# Substitutions in a minibinder against a DUF1840 domain-containing protein

The target was a DUF1840 domain-containing protein from Pseudomonadota.

Target sequence: MLVTFKCKACGNVLMFGDVARQMLSMMGHCENIPGALEAEEVPDALANLKAAAQKIHQDEQAMKNQGDNQQPETEVDDVGSLDYEPVVSLHTRATPLIEMLEIAARENCYVMWQEG

Starting binder sequence: SSPEEENREIERIAERIAEAAKRGDIRRIREIVREASRKFIVSPPIYREKNGELSVDIVIAPQ

Structure prediction before any mutation:
Amino acid sequence: MLVTFKCKACGNVLMFGDVARQMLSMMGHCENIPGALEAEEVPDALANLKAAAQKIHQDEQAMKNQGDNQQPETEVDDVGSLDYEPVVSLHTRATPLIEMLEIAARENCYVMWQEG
Amino acid sequence: SSPEEENREIERIAERIAEAAKRGDIRRIREIVREASRKFIVSPPIYREKNGELSVDIVIAPQ
């Protein structure tokens, strides 16, 4: 599934796969596609997304530090860089949308999203 | 306009990724991402199996 987030004050952010639904869930508002945030709703959605992304990042770091056997071994079973692609956290993938919401909040603009 | 041209270019990139994903062609997806990263912010792909098919998560944004 391909989802495009739009705001008049900046360029589009495009999410391929299931990542858009994950972002909408983290924002704590409407998960419907298509959907929108009115300008008045943007600050709360931004705060929710930043908080959720920060918590996920912190939880991932805490799991690495504890070394618990319930921790997924594949996340810390890194080998050398020669044949390995980096694991990209959900926190990092949220950054372009966080930036869009920050701009929209400053410019008092709505944000919308749609498939395609 | 320039934003509309960038949006159309991103759409073409997404089509190429989708076609390669249907074939399970991970090497081709990596090539497309490398090329697109010259002009756009492109996240490293995350691959998963969904219903016996290759699924990929990618974020593409203007710089």

Every complex described here was modeled, and every binding outcome was predicted from those models rather than measured.

## P62→Y

The first mutant, P62→Y, was predicted to bind worse than the starting design. Binder P62 sat in a loop near the C terminus, resting against target G11 and N12. With tyrosine there, the binder could not be placed reliably on the target, so the new contacts were unknown. Proline is compact and restricts the backbone, and a large aromatic residue may have sacrificed either advantage. The starting design remained the running best.

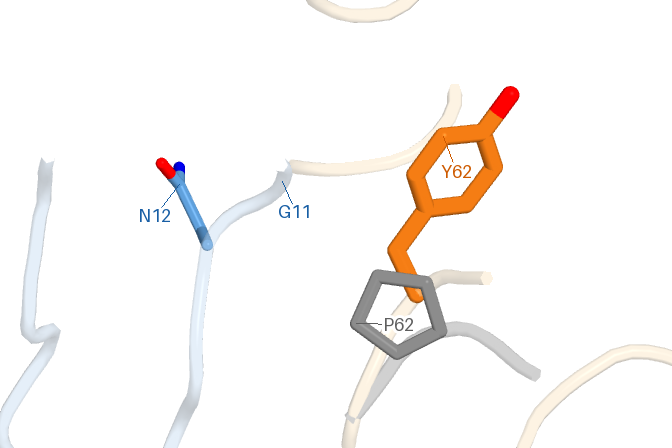
P62→Y beside target G11 and N12, with the old side chain in gray, the new one in orange and target residues in blue. Throughout, dashed lines are the polar contacts of just the one model drawn; the text goes by what most predictions agree on, which may be fewer bonds.

## V56→P

Predicted binding was weaker with V56→P. Binder V56, in the second strand, had leaned on target F16, and the mutant gave no dependable complex. Farther along that strand, binder I58 and I60 formed backbone hydrogen bonds with target F16 and L14. Valine suits a strand, whereas proline lacks an amide hydrogen and tends to distort one, so the substitution may have disturbed this pairing.

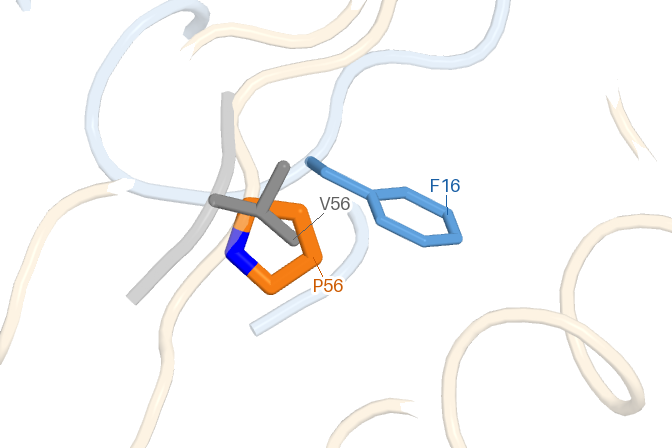
V56→P next to target F16.

## D57→V

D57→V brought a large predicted loss. From the second strand, binder D57 had formed a hydrogen bond to the backbone of target D18 and a salt bridge with target R93. Valine's side chain can do neither. The mutant's placement was uncertain, but losing these polar interactions probably outweighed valine's preference for strands.

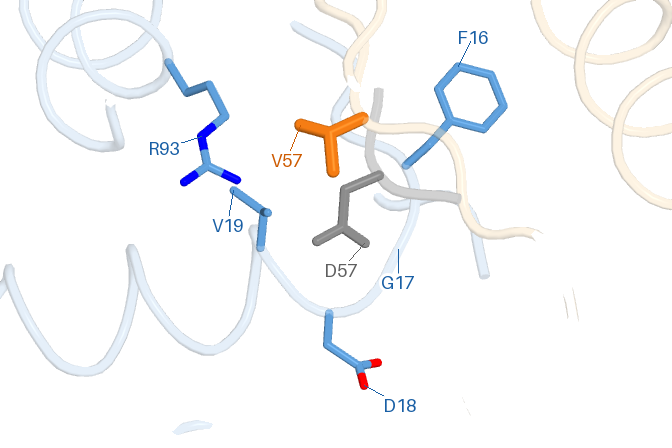
D57→V among target F16, G17, D18, V19 and R93.

## A14→S

The A14→S substitution was predicted to impair binding. Binder A14, in the first helix, had tucked its methyl group against target L2 and F16. No trustworthy arrangement emerged for the mutant. Serine adds only a hydroxyl, but that group may have been crowded or left without a hydrogen-bond partner between two hydrophobic side chains.

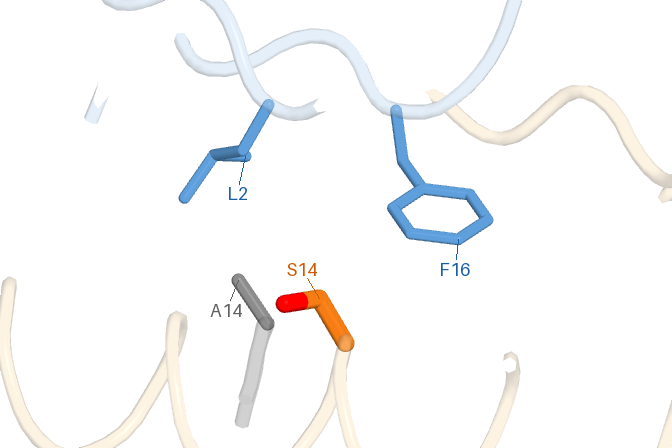
A14→S beside target L2 and F16.

## R30→E and D57→K

A mutant combining R30→E and D57→K was predicted to bind far worse. Binder R30, in the second helix, had no consistent target contact in the starting design, while binder D57 paired with target R93. Lysine would put a positive charge near that arginine, a plausible source of the loss. However, the mutant had no reliable binding mode, and the effects of the two charge reversals could not be separated.

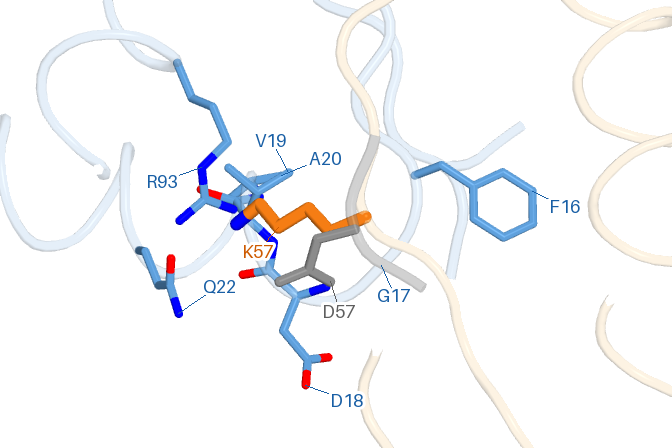
D57→K, with the mutant overlaid on the earlier design's pose, near target D18, V19, Q22 and R93.

## A61→L

With A61→L, predicted binding was much weaker. Binder A61 lay in the loop just after the second strand and fitted against target V13 and P96. Where leucine would settle was unresolved. Although both residues are hydrophobic, the site may have had room for little more than a methyl group.

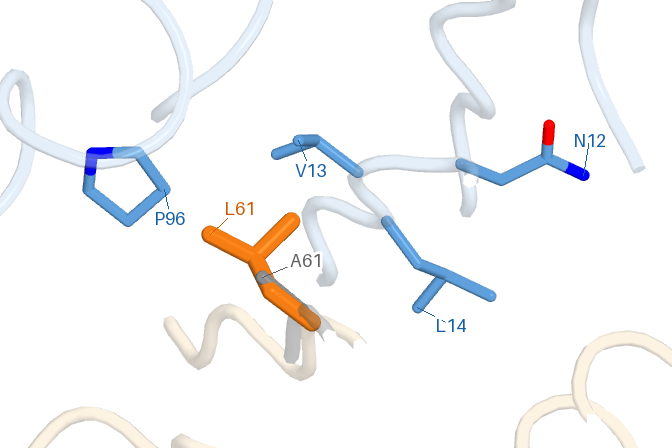
A61→L, superimposed on the earlier design's pose, with target N12, V13, L14 and P96.

## D57→M

D57→M was predicted to impair binding severely. Methionine is flexible, but it cannot reproduce the carboxylate's bonds to target R93 and the backbone of target D18, and this mutant also lacked a convincing complex. Since a branched and an unbranched hydrophobic residue both fared badly, aspartate's polar chemistry was probably what mattered.

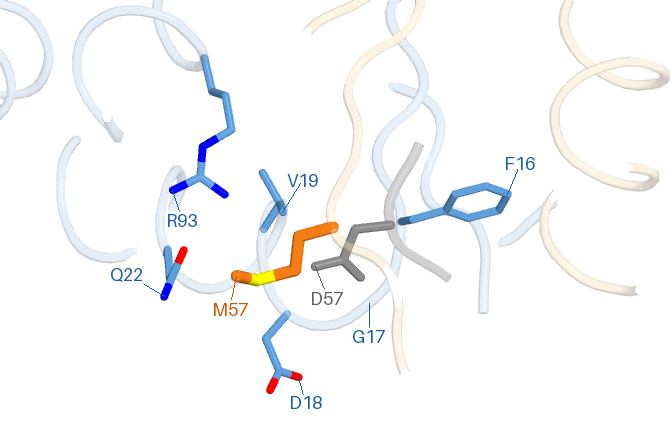
D57→M near target F16, G17, D18, V19, Q22 and R93.

## P62→N

P62→N gave a predicted loss. Binder P62 had lain against target G11 and N12, and the mutant's model was too uncertain to show what replaced that contact. Asparagine is much smaller than tyrosine, so bulk alone was unlikely to explain both results here. The shape or stiffness of the proline ring was a more plausible common factor.

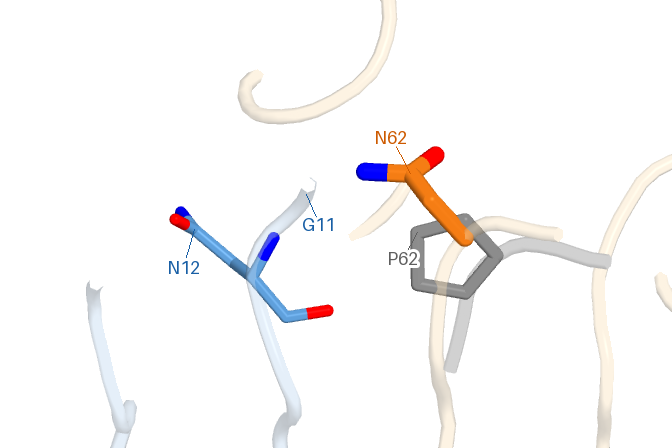
P62→N beside target G11 and N12.

## A14→W and K50→H

Together, A14→W and K50→H made predicted binding far weaker. Tryptophan would need much more room than binder A14 had occupied beside target L2 and F16. Histidine, shorter than lysine and mostly uncharged at neutral pH, would poorly replace the salt bridge from binder K50, in the first strand, to target D18. Either substitution or both could have been responsible, and the mutant could not be positioned with confidence. The starting design was still the running best.

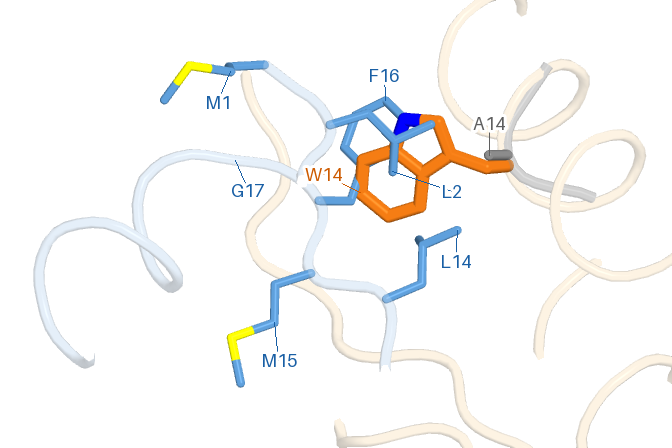
A14→W, laid onto the earlier design's pose, near target L2, L14, M15 and F16.

## S37→R and S43→T

The mutant carrying S37→R and S43→T was predicted to bind far better. Binder S37, in the second helix, had made no lasting target contact, whereas the longer, positively charged arginine formed a salt bridge with target E85. At binder loop position 43, threonine lay against target R93 as serine had, keeping a hydroxyl and adding a methyl group.

The salt bridge was the more visible change, but neither substitution was tested alone, so the credit belonged to the pair. Both were carried forward in the new running best.

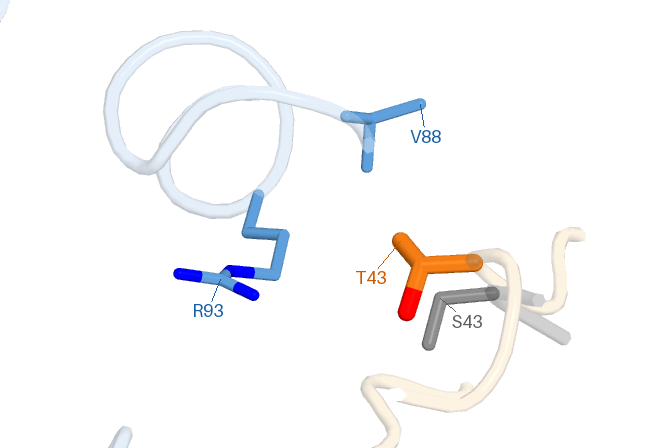
S43→T beside target V88 and R93.

## A14→G

A14→G was predicted to improve binding over the running best. Where alanine had pressed against target L2 and F16, glycine only grazed target L2, L14 and F16. Elsewhere, binder I60 gained a packing contact with target L14.

Glycine usually destabilizes a helix, but removing the methyl group may have let the surrounding surfaces fit more closely. A shortage of space would also agree with the serine mutant and the tryptophan-containing double mutant. A14→G joined S37→R and S43→T in the running best.

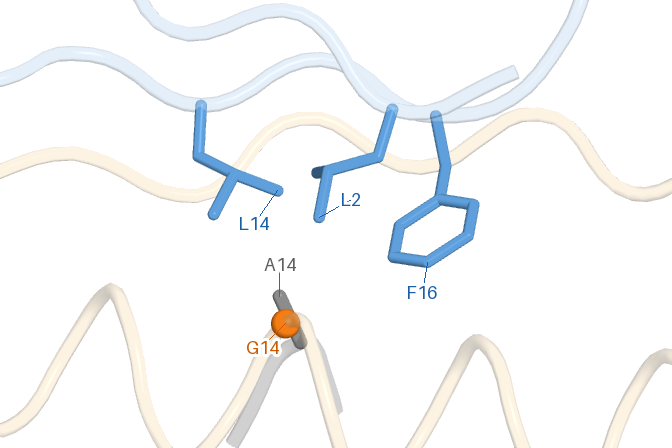
A14→G facing target L2, L14 and F16.

## P44→V

A large predicted loss followed P44→V. In the running best, binder loop residue P44 touched both target E85 and V88, while valine kept only the contact with E85. The proline ring may have supplied a close hydrophobic fit to target V88 while also holding the loop in shape. Proline was retained.

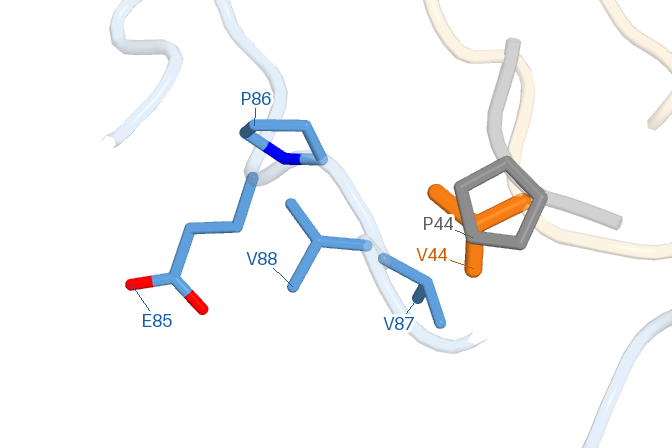
P44→V alongside target E85, P86, V87 and V88.

## I17→R and P62→D

Combining I17→R with P62→D was predicted to impair binding greatly. Binder I17, in the first helix, had rested on target F16, and binder P62 on target G11. The mutant yielded no credible placement. A charge beside the aromatic ring could have been costly, and replacing this proline had already been unfavorable twice, but the share due to each substitution was unknown. Neither was kept.

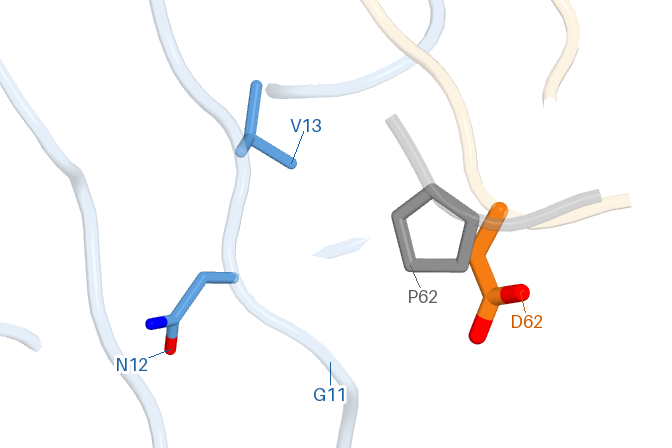
P62→D, overlaid on the earlier design's pose, with target G11, N12 and V13.

## Y47→F

Predicted binding was stronger with Y47→F. Binder Y47, in the first strand, had no persistent target contact, and phenylalanine only brushed target V76. Removing the hydroxyl may have suited that nonpolar neighbor, though so light a contact did not really explain the gain. The substitution was added to the running best.

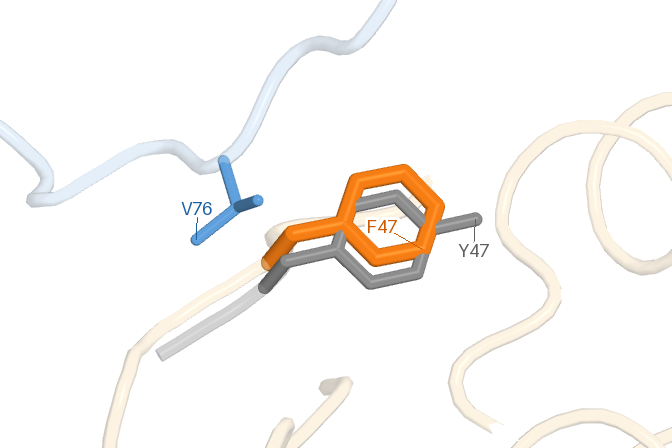
Y47→F near target V76.

## E6→V

E6→V left predicted binding essentially unchanged. Neither glutamate nor valine at this position in the binder's first helix engaged the target consistently, which probably explained why so different a side chain mattered so little. The running best kept E6.

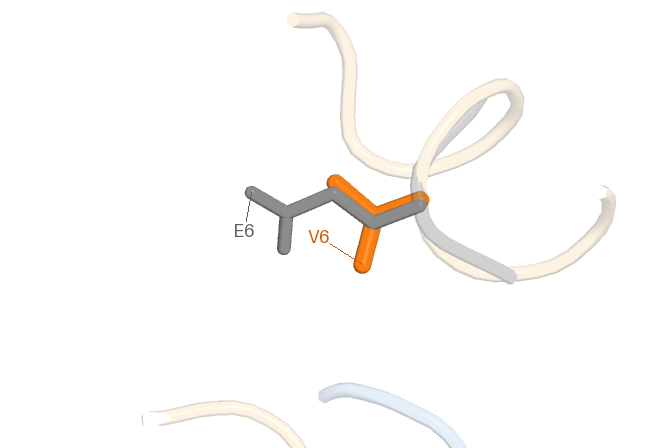
E6→V, with no target residue close enough to be drawn.

## I17→A

The I17→A mutant was predicted to bind much worse. Alanine no longer held the contact that isoleucine had made with target F16. The salt bridge from binder R37 to target E85 also disappeared, as did the packing of binder I46 against target V87. These wider losses suggested that binder I17 helped seat the whole binder, and the running best kept it.

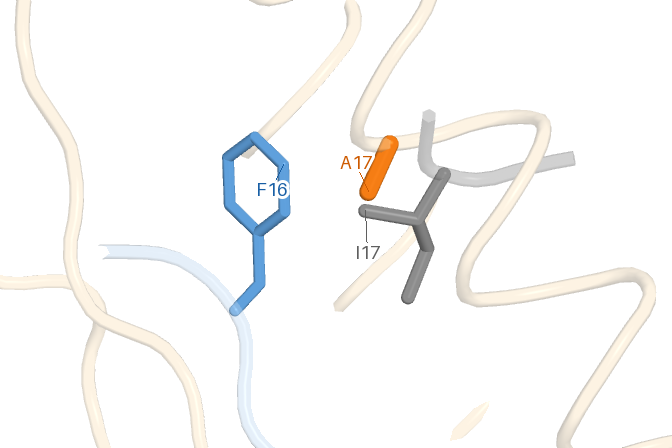
I17→A beside target F16.

## I26→L and I46→T

I26→L and I46→T together produced a predicted loss. Binder I26, in the second helix, had made glancing contact with target D78, which leucine did not maintain. Binder I46, in the first strand, had nestled against target V87 and R93, whereas threonine formed a hydrogen bond to R93.

Binder D57 gained contact with target V19, but other interactions vanished: the hydrogen bond from binder R30 to the backbone of target D83, the salt bridge from binder R37 to target E85, and the packing of binder T43 against target R93. The new contacts apparently did not compensate. Neither substitution could be blamed alone, and neither was carried forward.

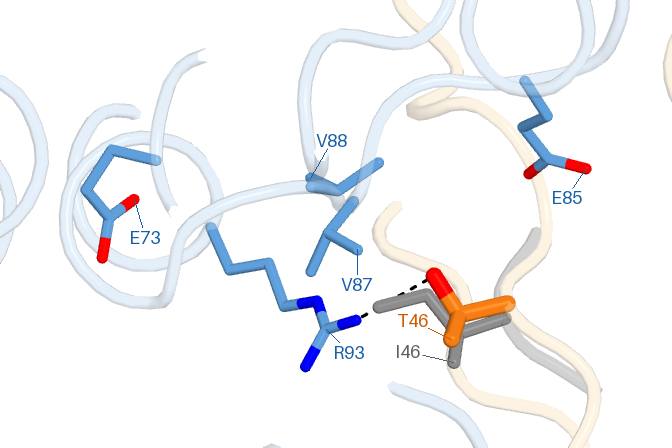
I46→T among target E73, E85, V87, V88 and R93.

## The best design overall

The best design carried A14→G, S37→R, S43→T and Y47→F. It was predicted to bind far better than the starting design, and its interface was modeled with confidence.

Final binder sequence: SSPEEENREIERIGERIAEAAKRGDIRRIREIVREARRKFIVTPPIFREKNGELSVDIVIAPQ

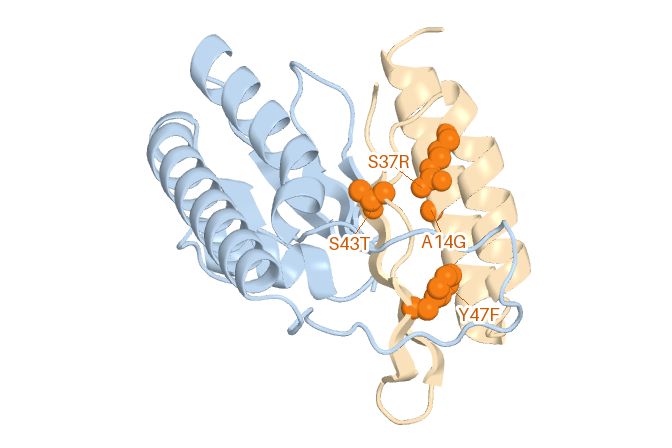
The whole final complex, with the target in pale blue, the binder in pale orange and the side chains that differ from the start as orange spheres.

## What this target wants from a binder

The predictions favored a binder strand paired with the target's backbone, with binder V56, I58 and I60 bonded to target G17, F16 and L14, respectively. Along it, binder V59 lay against target M15, V19, R93 and P96. Aspartate was strongly preferred at binder position 57, where it engaged both target R93 and the backbone of target D18. Just beyond the strand, the preferred residues were a small alanine at 61 and proline at 62.

In the binder's first helix, the models favored a substantial hydrophobic side chain at 17, against target F16, and minimal bulk at 14, where glycine did best. Opposite the target's acidic residues, the best model placed positive charges: binder R34 with target D83, binder R37 with target E85, and binder K50 with target D18. None of these charges was tested alone, and the predicted gain with R37 was shared with T43. Binder P44 and I46 supplied nonpolar contact with target V88 and V87, and phenylalanine was preferred to tyrosine at binder position 47 for unclear reasons.

The predictions argued against proline at binder position 56, a hydrophobic replacement for D57, added bulk at 14 or 61, trimming I17, and replacing P44 or P62. Less certainly, because the evidence came from double mutants, they also discouraged a positive charge at binder position 17 or 57 and a polar side chain at 46.